# Reading a Binder Interface: An Antibody Fv on a Bacterial Globin-Sensor Protein

The surface the binder covers is mostly helical, with a loop at one edge. It mixes acids (Glu100, Glu108, Asp150), the base Lys109, small polar residues such as Thr104 and Ser107, and the aromatics Phe60 and Tyr110. It belongs to a bacterial globin-sensor domain-containing protein, the target throughout.

The binder is an antibody Fv with a heavy chain (HC) and a light chain (LC), each numbered sequentially along the sequence shown. Structures and outcomes alike are computed, not measured: a model builds each interface, and its predicted quality stands in for binding. Whether any design really binds is unknown.

Each round asks what one or more swaps do to the reference, meaning the best design so far.

Target sequence: MSKRELKEYLQPLNKKQLQEQILDLYTRFKEVKEFYDFAFNPQENKLLEDCKFKISKEYFPLSGRRAKMRRSVAQNFIRHFKKLGVEPGLIADVMLYHIEIALTYTSEKYIHKEAFYKSMLKSFTEAITYLDQNGIRKDFTSRLTGIVTDVETQNWVGWRSFENQLKNTLQ

Starting binder, the first reference: VH: QVQLQQSGPGLVKPSGTLSLTCAVSGAPVDRYGRYSWVRQSPGRGLEWIGGILIGIRTDYSPSLKSRVTMSVDQPKNQFSLHLTSVTAADTAVYYCARVFNGKSYWGQGTLVTVSS VL: DIQLTQSPSSLSVSVGDRVTITCRASQAIDENFAWYQQKPGKAPKLLLYAVDILESGVPSRFSGSGSGTDFTLTISSLQPEDFATYYCQHNDWLTFFGGGTKVEIK

In silico complex, binder last:
Amino acid sequence: MSKRELKEYLQPLNKKQLQEQILDLYTRFKEVKEFYDFAFNPQENKLLEDCKFKISKEYFPLSGRRAKMRRSVAQNFIRHFKKLGVEPGLIADVMLYHIEIALTYTSEKYIHKEAFYKSMLKSFTEAITYLDQNGIRKDFTSRLTGIVTDVETQNWVGWRSFENQLKNTLQ
Amino acid sequence: QVQLQQSGPGLVKPSGTLSLTCAVSGAPVDRYGRYSWVRQSPGRGLEWIGGILIGIRTDYSPSLKSRVTMSVDQPKNQFSLHLTSVTAADTAVYYCARVFNGKSYWGQGTLVTVSS
Amino acid sequence: DIQLTQSPSSLSVSVGDRVTITCRASQAIDENFAWYQQKPGKAPKLLLYAVDILESGVPSRFSGSGSGTDFTLTISSLQPEDFATYYCQHNDWLTFFGGGTKVEIK
């Protein structure tokens, strides 16, 4: 069944029949329910708070556990928020928050693994790309500059690459 | 250069509350770095009391957790220790400390005596 | 809880001696491990962090090694200013100190 075939199937249905189709999808499929629930009651502050808590828990777990620092946790939230239609500025906030939490972690703890620093550089590059794509980079200039200053101050492996990414406005 | 300056009374009555403050200069008290209290009894080793990672978590030594509270005053660039229901066993030199980027900065130490 | 056991508890040594202090953790720990020096009436001073990285201004005669449960501080040629008490520390979300090793003049 293609999108074209679905359109042809839907064309002769009346308003009541279309409403019943959508309500049936809402009842049967979690993603459809979440989409419409968000559309009518976004509660974006709660979504961000829950997301930031789970990202921070990757670096600052409950006592007795080691930090897992899984980049995929933030990536999964970002993908979900894009599907829901969350404001791009709030999505960018999450992208930068992840880097800022990692900076908070390394402000006390030393990390030997080069892969950590390379993954954070990748996350920073993706955030800048996202800001540029949505035309909102100017709203985050101070925060981006702050991240670059912080990685330099902590002497992160490859900190100059963060500086270069900030200076490169068209990638 | 980061400097930590301690203040607070050096004498506390039994069952009272020990209260100390640490003023930080040369760096902001913010989400970077861990703000800690450590004590050392005469003739004994170092005992960690607790630490704050601002905006993330506050952790206390399990043996002191029921009696200890720590706080941060960011506008004053200070952090504080409160230890309740003190006994003679709490007589010690108390140090504040900041760990940032692998460096430790310690206050000068405050001898607190618990005595009638 | 993690316990750090230092040995020896004290040493009697001469200037120029090689000094080795060990710290054993009750279970395997990560690299958030440090050594401190403390002289009477003074706050502890950081010597090494991340097991083997020297703090700025610390002489190269100090070195650290270890992993898992066993960690070592070495002073290659003891100097008069090195007579002090030495502490190991593991810093995770809870912080643990060793009992100390007093290095005294023979």

## Round 1: HC F100Y + HC G102R + LC N91T

In CDR-H3, HC Phe100 rests against target Ser107 and Thr153, while HC Gly102 has no lasting target contact. In CDR-L3, the backbone of LC Asn91 hydrogen-bonds to target Lys109. What do Tyr, Arg and Thr do in their places?

Result: Together the swaps are predicted to stabilize the complex, and all three enter the reference. HC Tyr100 hydrogen-bonds to target Asp150, and HC Arg102 reaches the backbone of Thr106 and pairs with Ser107 backbone to backbone. LC Thr91 makes only faint contact. The added polar contacts in CDR-H3 may explain the gain, though the swaps are not separated.

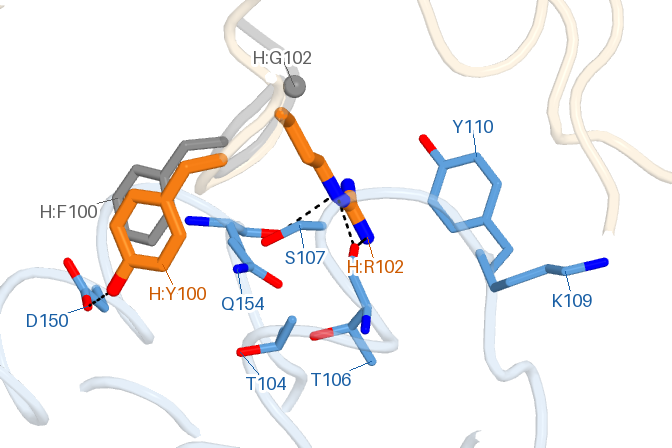
Close-up of HC G102R and HC F100Y, old side chains gray and new ones orange, with target residues including Ser107, Asp150 and Gln154 in blue. The close-ups each come from a single predicted structure, whose polar contacts are dashed; only those that persist from model to model count as bonds in the text.

## Round 2: HC I56H + HC R57L + HC Y100G

In CDR-H2, HC Ile56 lies against target Ser56 and Phe60, and HC Arg57 touches Phe60 and hydrogen-bonds to the backbone of Pro61. HC Tyr100 holds Asp150. Can His, Leu and Gly replace them?

Result: The trio is predicted to destabilize the complex severely, so the reference stands. The model finds no dependable placement, leaving the new contacts unknown. Gly has no side chain to reach Asp150, and Leu cannot hydrogen-bond as Arg does; either loss could contribute.

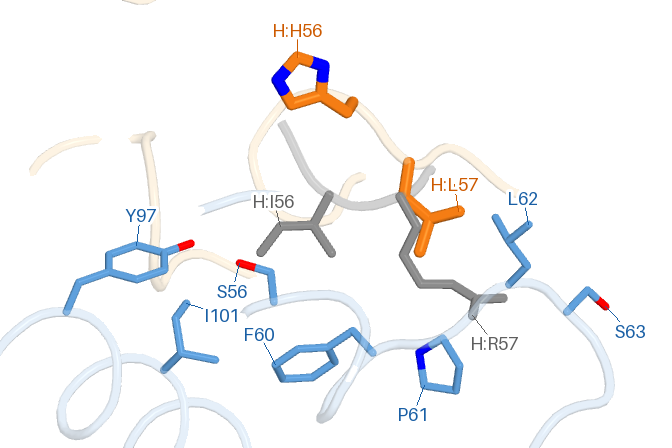
Close-up of HC I56H and HC R57L, with target residues including Ser56, Phe60 and Pro61.

## Round 3: HC N101W

HC Asn101, in CDR-H3, hydrogen-bonds to target Ser107 through its backbone and to Asp150 and Gln154 through its side chain, and also touches Thr153. Would a large aromatic do better?

Result: Predicted affinity is far lower, and the swap is dropped. No trustworthy pose emerges for Trp101. Trp is much bulkier than Asn and lacks its amide, a likely reason for the drop.

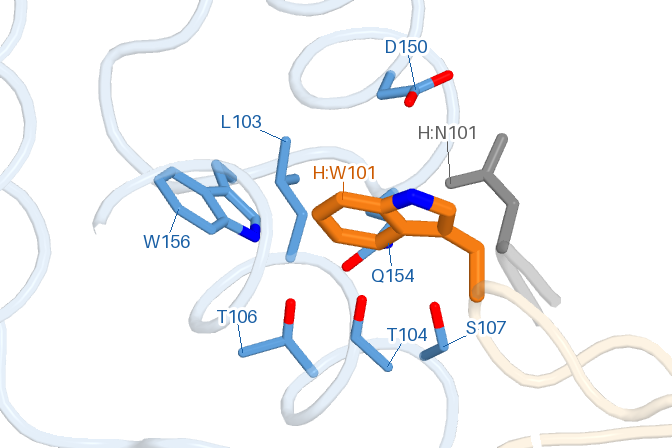
Close-up of HC N101W, with target residues including Ser107, Asp150 and Gln154.

## Round 4: HC R34D

HC Arg34, in CDR-H1, forms a salt bridge with target Glu108. What follows when its charge is reversed?

Result: This single swap is expected to reduce affinity drastically, and Arg34 stays. The modelled position of Asp34 is too uncertain to read contacts from, but an acid facing Glu108 would probably repel it where Arg attracts.

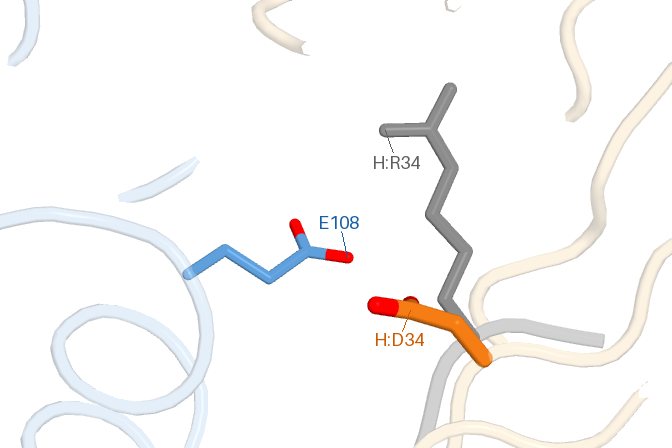
Close-up of HC R34D, with target Glu108.

## Round 5: HC R102G + LC E31D

HC Arg102 hydrogen-bonds to the backbone of target Thr106, pairs with Ser107 through its backbone, and touches Gln154. LC Glu31, in CDR-L1, only brushes Tyr110 and His112. What happens if Arg gives way to Gly and Glu to the shorter Asp?

Result: The pair is predicted to impair binding, and neither swap is kept. LC Asp31 does gain a hydrogen bond to His112, but HC Gly102 keeps little more than a graze of Ser107. Losing the long Arg side chain is the likelier cause, though the two swaps are not tested apart.

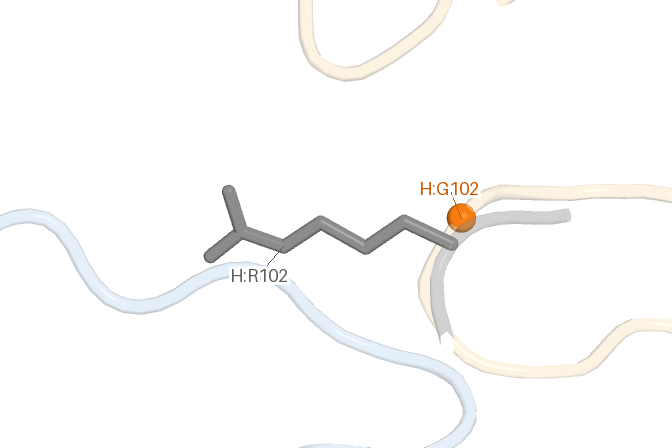
Close-up of HC R102G, with no target residue close enough to be drawn.

## Round 6: HC L53I + HC I54Q

Both positions are in CDR-H2. HC Leu53 lies against target Phe60; its neighbor HC Ile54 has no stable partner on the target. Does a change of shape at one and of polarity at the other matter?

Result: Predicted affinity is higher, so both swaps join the reference. Ile53 still meets Phe60, and Gln54 still has no stable partner. Elsewhere, HC Tyr100 gains contact with Thr104, while LC Asp30 loses a salt bridge with Lys109. These contacts do not clearly explain the improvement.

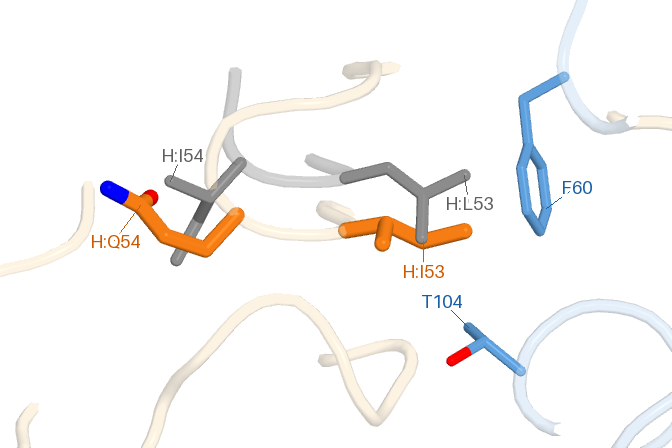
Close-up of HC L53I and HC I54Q, with target Phe60 and Thr104.

## Round 7: HC G33Q + LC N32D

HC Gly33, in CDR-H1, just grazes target Thr104. LC Asn32, in CDR-L1, touches Lys109 and hydrogen-bonds to the backbone of Tyr110. Is there anything to win from Gln and Asp?

Result: The combination is expected to reduce affinity, and the reference is unchanged. LC Asp32 forms a salt bridge with Lys109 but gives up the bond to Tyr110, and HC Gln33 finds no lasting contact. The contacts leave the cause open; one new salt bridge evidently does not guarantee a gain.

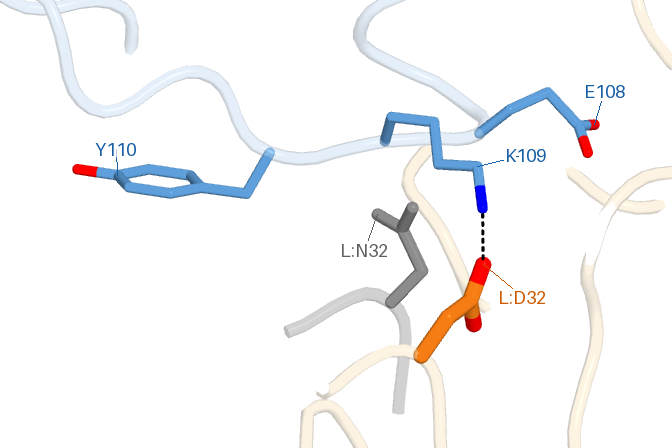
Close-up of LC N32D, with target Glu108, Lys109 and Tyr110.

## Round 8: HC Y32W + LC D92Y

HC Tyr32, in CDR-H1, hydrogen-bonds to target Glu100. LC Asp92, in CDR-L3, forms a salt bridge with Lys109. How do two aromatic replacements fare?

Result: They are predicted to destabilize the complex strongly, and both are rejected. The model cannot settle on a pose. Tyr has no negative charge to offer Lys109, which may account for part of the loss; HC Trp32 may share the blame.

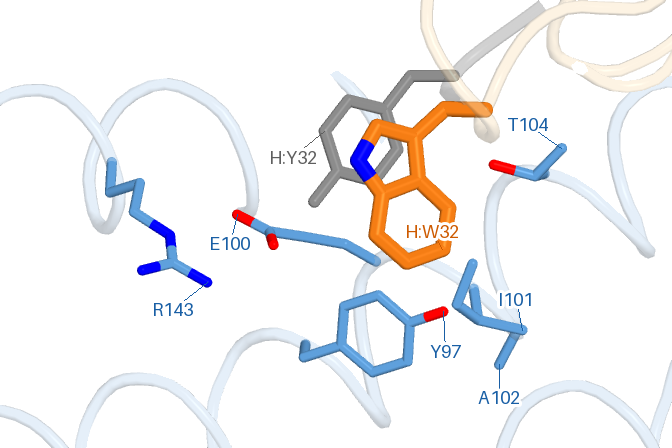
Close-up of HC Y32W, with target residues including Tyr97, Glu100 and Thr104.

## Round 9: HC Y32W + HC Y100F + LC N32W

HC Tyr32 still bonds to target Glu100, HC Tyr100 to Asp150, and LC Asn32 to the backbone of Tyr110. Does trading this polarity for aromatic surface pay?

Result: Predicted affinity is much lower, and nothing is carried forward. The whole pose shifts. HC Trp32 now touches Leu103, Thr104, Ser107 and Asp150, yet HC Phe100 merely skims Glu108. Phe lacks Tyr's hydroxyl, so the lost bond to Asp150 is a plausible contributor, among three swaps.

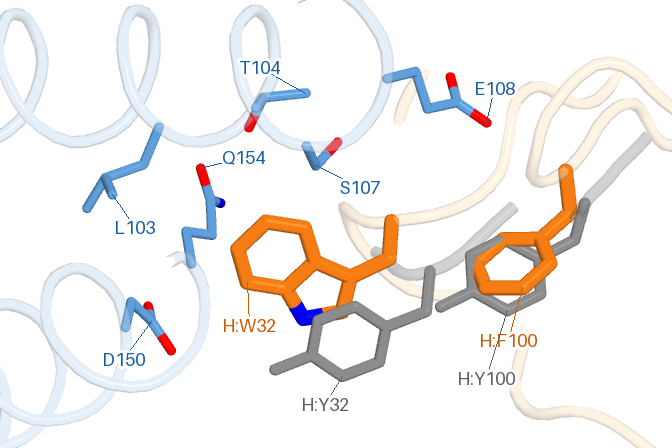
Close-up of HC Y32W and HC Y100F, with target residues including Thr104, Ser107 and Asp150.

## Round 10: LC I53R

LC Ile53, in CDR-L2, rests on target Tyr110. Does a long, charged side chain change much?

Result: The swap is predicted to leave affinity about the same, and Ile stays. Arg53 keeps the contact with Tyr110 and adds a hydrogen bond to it. Why that brings no benefit is not evident from the contacts.

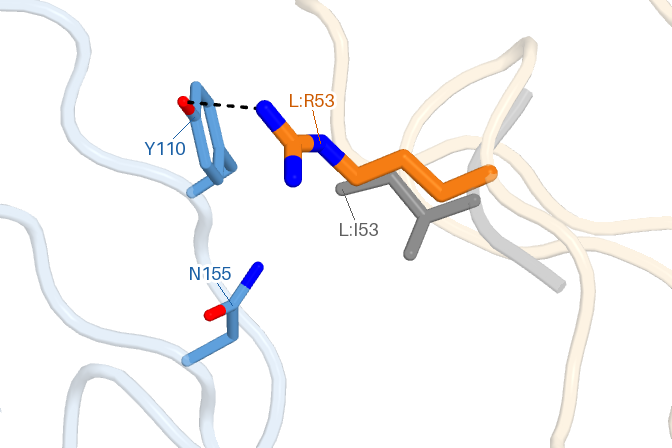
Close-up of LC I53R, with target Tyr110 and Asn155.

## Round 11: HC R31D + HC N101G

HC Arg31, in CDR-H1, lies against target Tyr97. HC Asn101 bonds to Ser107, Asp150 and Gln154. What remains with Asp and Gly?

Result: The pair is predicted to impair binding, and the reference holds. Gly101 keeps its backbone bond to Ser107 but loses the side-chain bonds, and Asp31 has no lasting contact. The missing amide probably matters, though Asp31 could contribute too.

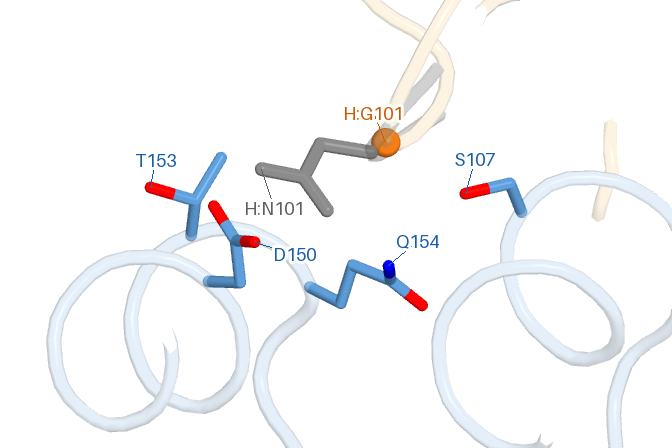
Close-up of HC N101G, with target Ser107, Asp150, Thr153 and Gln154.

## Round 12: HC K103T

HC Lys103, at the end of CDR-H3, has only a passing contact with target Thr153. Is its charge needed?

Result: Predicted affinity is essentially unchanged, and Lys stays. Thr103 has no stable partner, which suits a position that had little to lose.

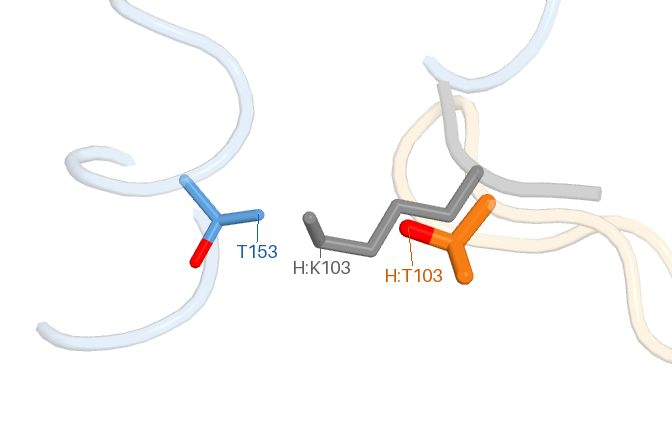
Close-up of HC K103T, with target Thr153.

## Round 13: HC Y32S

HC Tyr32 hydrogen-bonds to target Glu100 and lies against it. What if this large side chain shrinks to Ser?

Result: The swap is predicted to improve binding, and Ser32 enters the reference. Ser32 only skims Thr104 and Ser107, while neighboring HC Arg31 forms a salt bridge with Glu100. A smaller residue may leave Arg31 more room, but that same bridge appears in Round 10 without a gain, so it is not a full explanation.

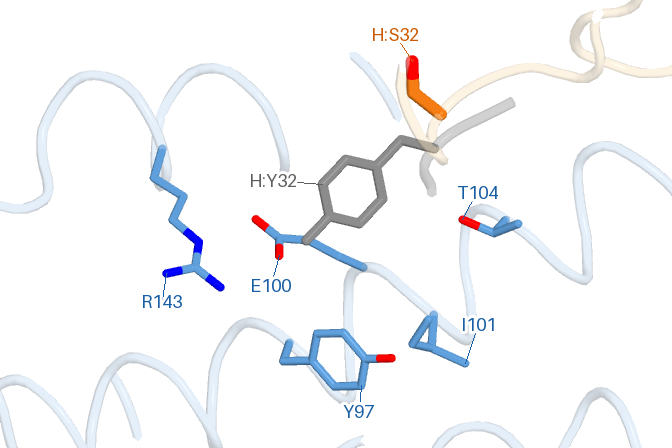
Close-up of HC Y32S, with target Tyr97, Glu100, Ile101, Thr104 and Arg143.

## Round 14: HC Y100Q + HC R102G + LC D30E

HC Tyr100 hydrogen-bonds to target Asp150 and touches Thr153. HC Arg102 pairs with Ser107 through its backbone and lies against Glu108. LC Asp30, in CDR-L1, scarcely meets Lys109. Can Gln, Gly and Glu take over?

Result: The trio is predicted to destabilize the complex severely, and the reference remains. No reliable pose results. Gly removes the positive side chain near Glu108, and Gln lacks Tyr's aromatic ring; the separate effects are unknown.

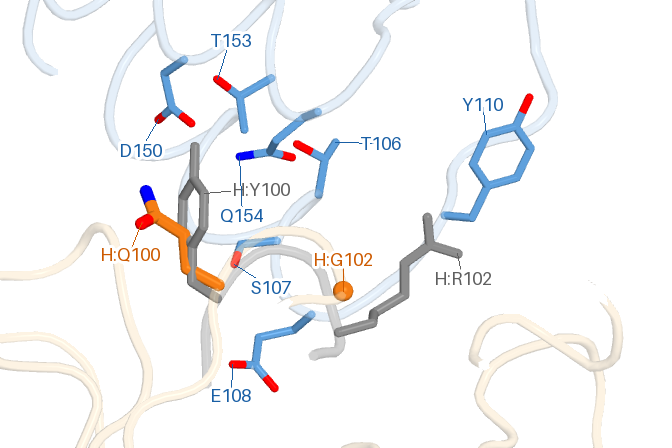
Close-up of HC Y100Q and HC R102G, with target residues including Ser107, Glu108 and Asp150.

## The final design

The best design is the reference set in Round 13. It carries HC Y32S, L53I, I54Q, F100Y and G102R, plus LC N91T, and its predicted affinity is far higher than the starting binder's.

Final binder: VH: QVQLQQSGPGLVKPSGTLSLTCAVSGAPVDRSGRYSWVRQSPGRGLEWIGGIIQGIRTDYSPSLKSRVTMSVDQPKNQFSLHLTSVTAADTAVYYCARVYNRKSYWGQGTLVTVSS VL: DIQLTQSPSSLSVSVGDRVTITCRASQAIDENFAWYQQKPGKAPKLLLYAVDILESGVPSRFSGSGSGTDFTLTISSLQPEDFATYYCQHTDWLTFFGGGTKVEIK

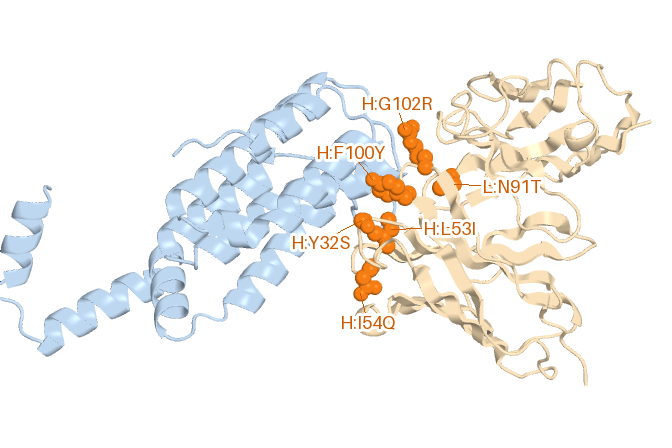
The whole final complex, target pale blue and binder pale orange, with side chains that differ from the start shown as orange spheres.

## What this target wants from a binder

The predictions favor positive charge facing the target's acids. HC Arg34 opposite Glu108 is the clearest case, since reversing its charge alone is severely damaging. HC Arg31 near Glu100 and HC Arg102 near Glu108 fit the pattern, but their replacements were tested only alongside other swaps.

In CDR-H3, HC101 favors Asn, a compact side chain with an amide: Trp alone fares very badly, and Gly does poorly in company. HC100 favors Tyr, which combines a ring with a hydroxyl for Asp150. Gly, Phe and Gln all appear there in losing combinations, never alone.

HC32 favors small Ser over Tyr; Trp appears only in losing combinations. In CDR-H2, Ile53 and Ile56 offer greasy surface, and Ile56 and Arg57 both meet Phe60. On the light chain, Asp92 supplies the negative charge that suits Lys109, though its replacement was never isolated. LC53 and HC103 look tolerant.

The predictions advise against an acid at HC34 and a bulky aromatic at HC101. They also caution, less firmly, against stripping the side chains from HC100 and HC102.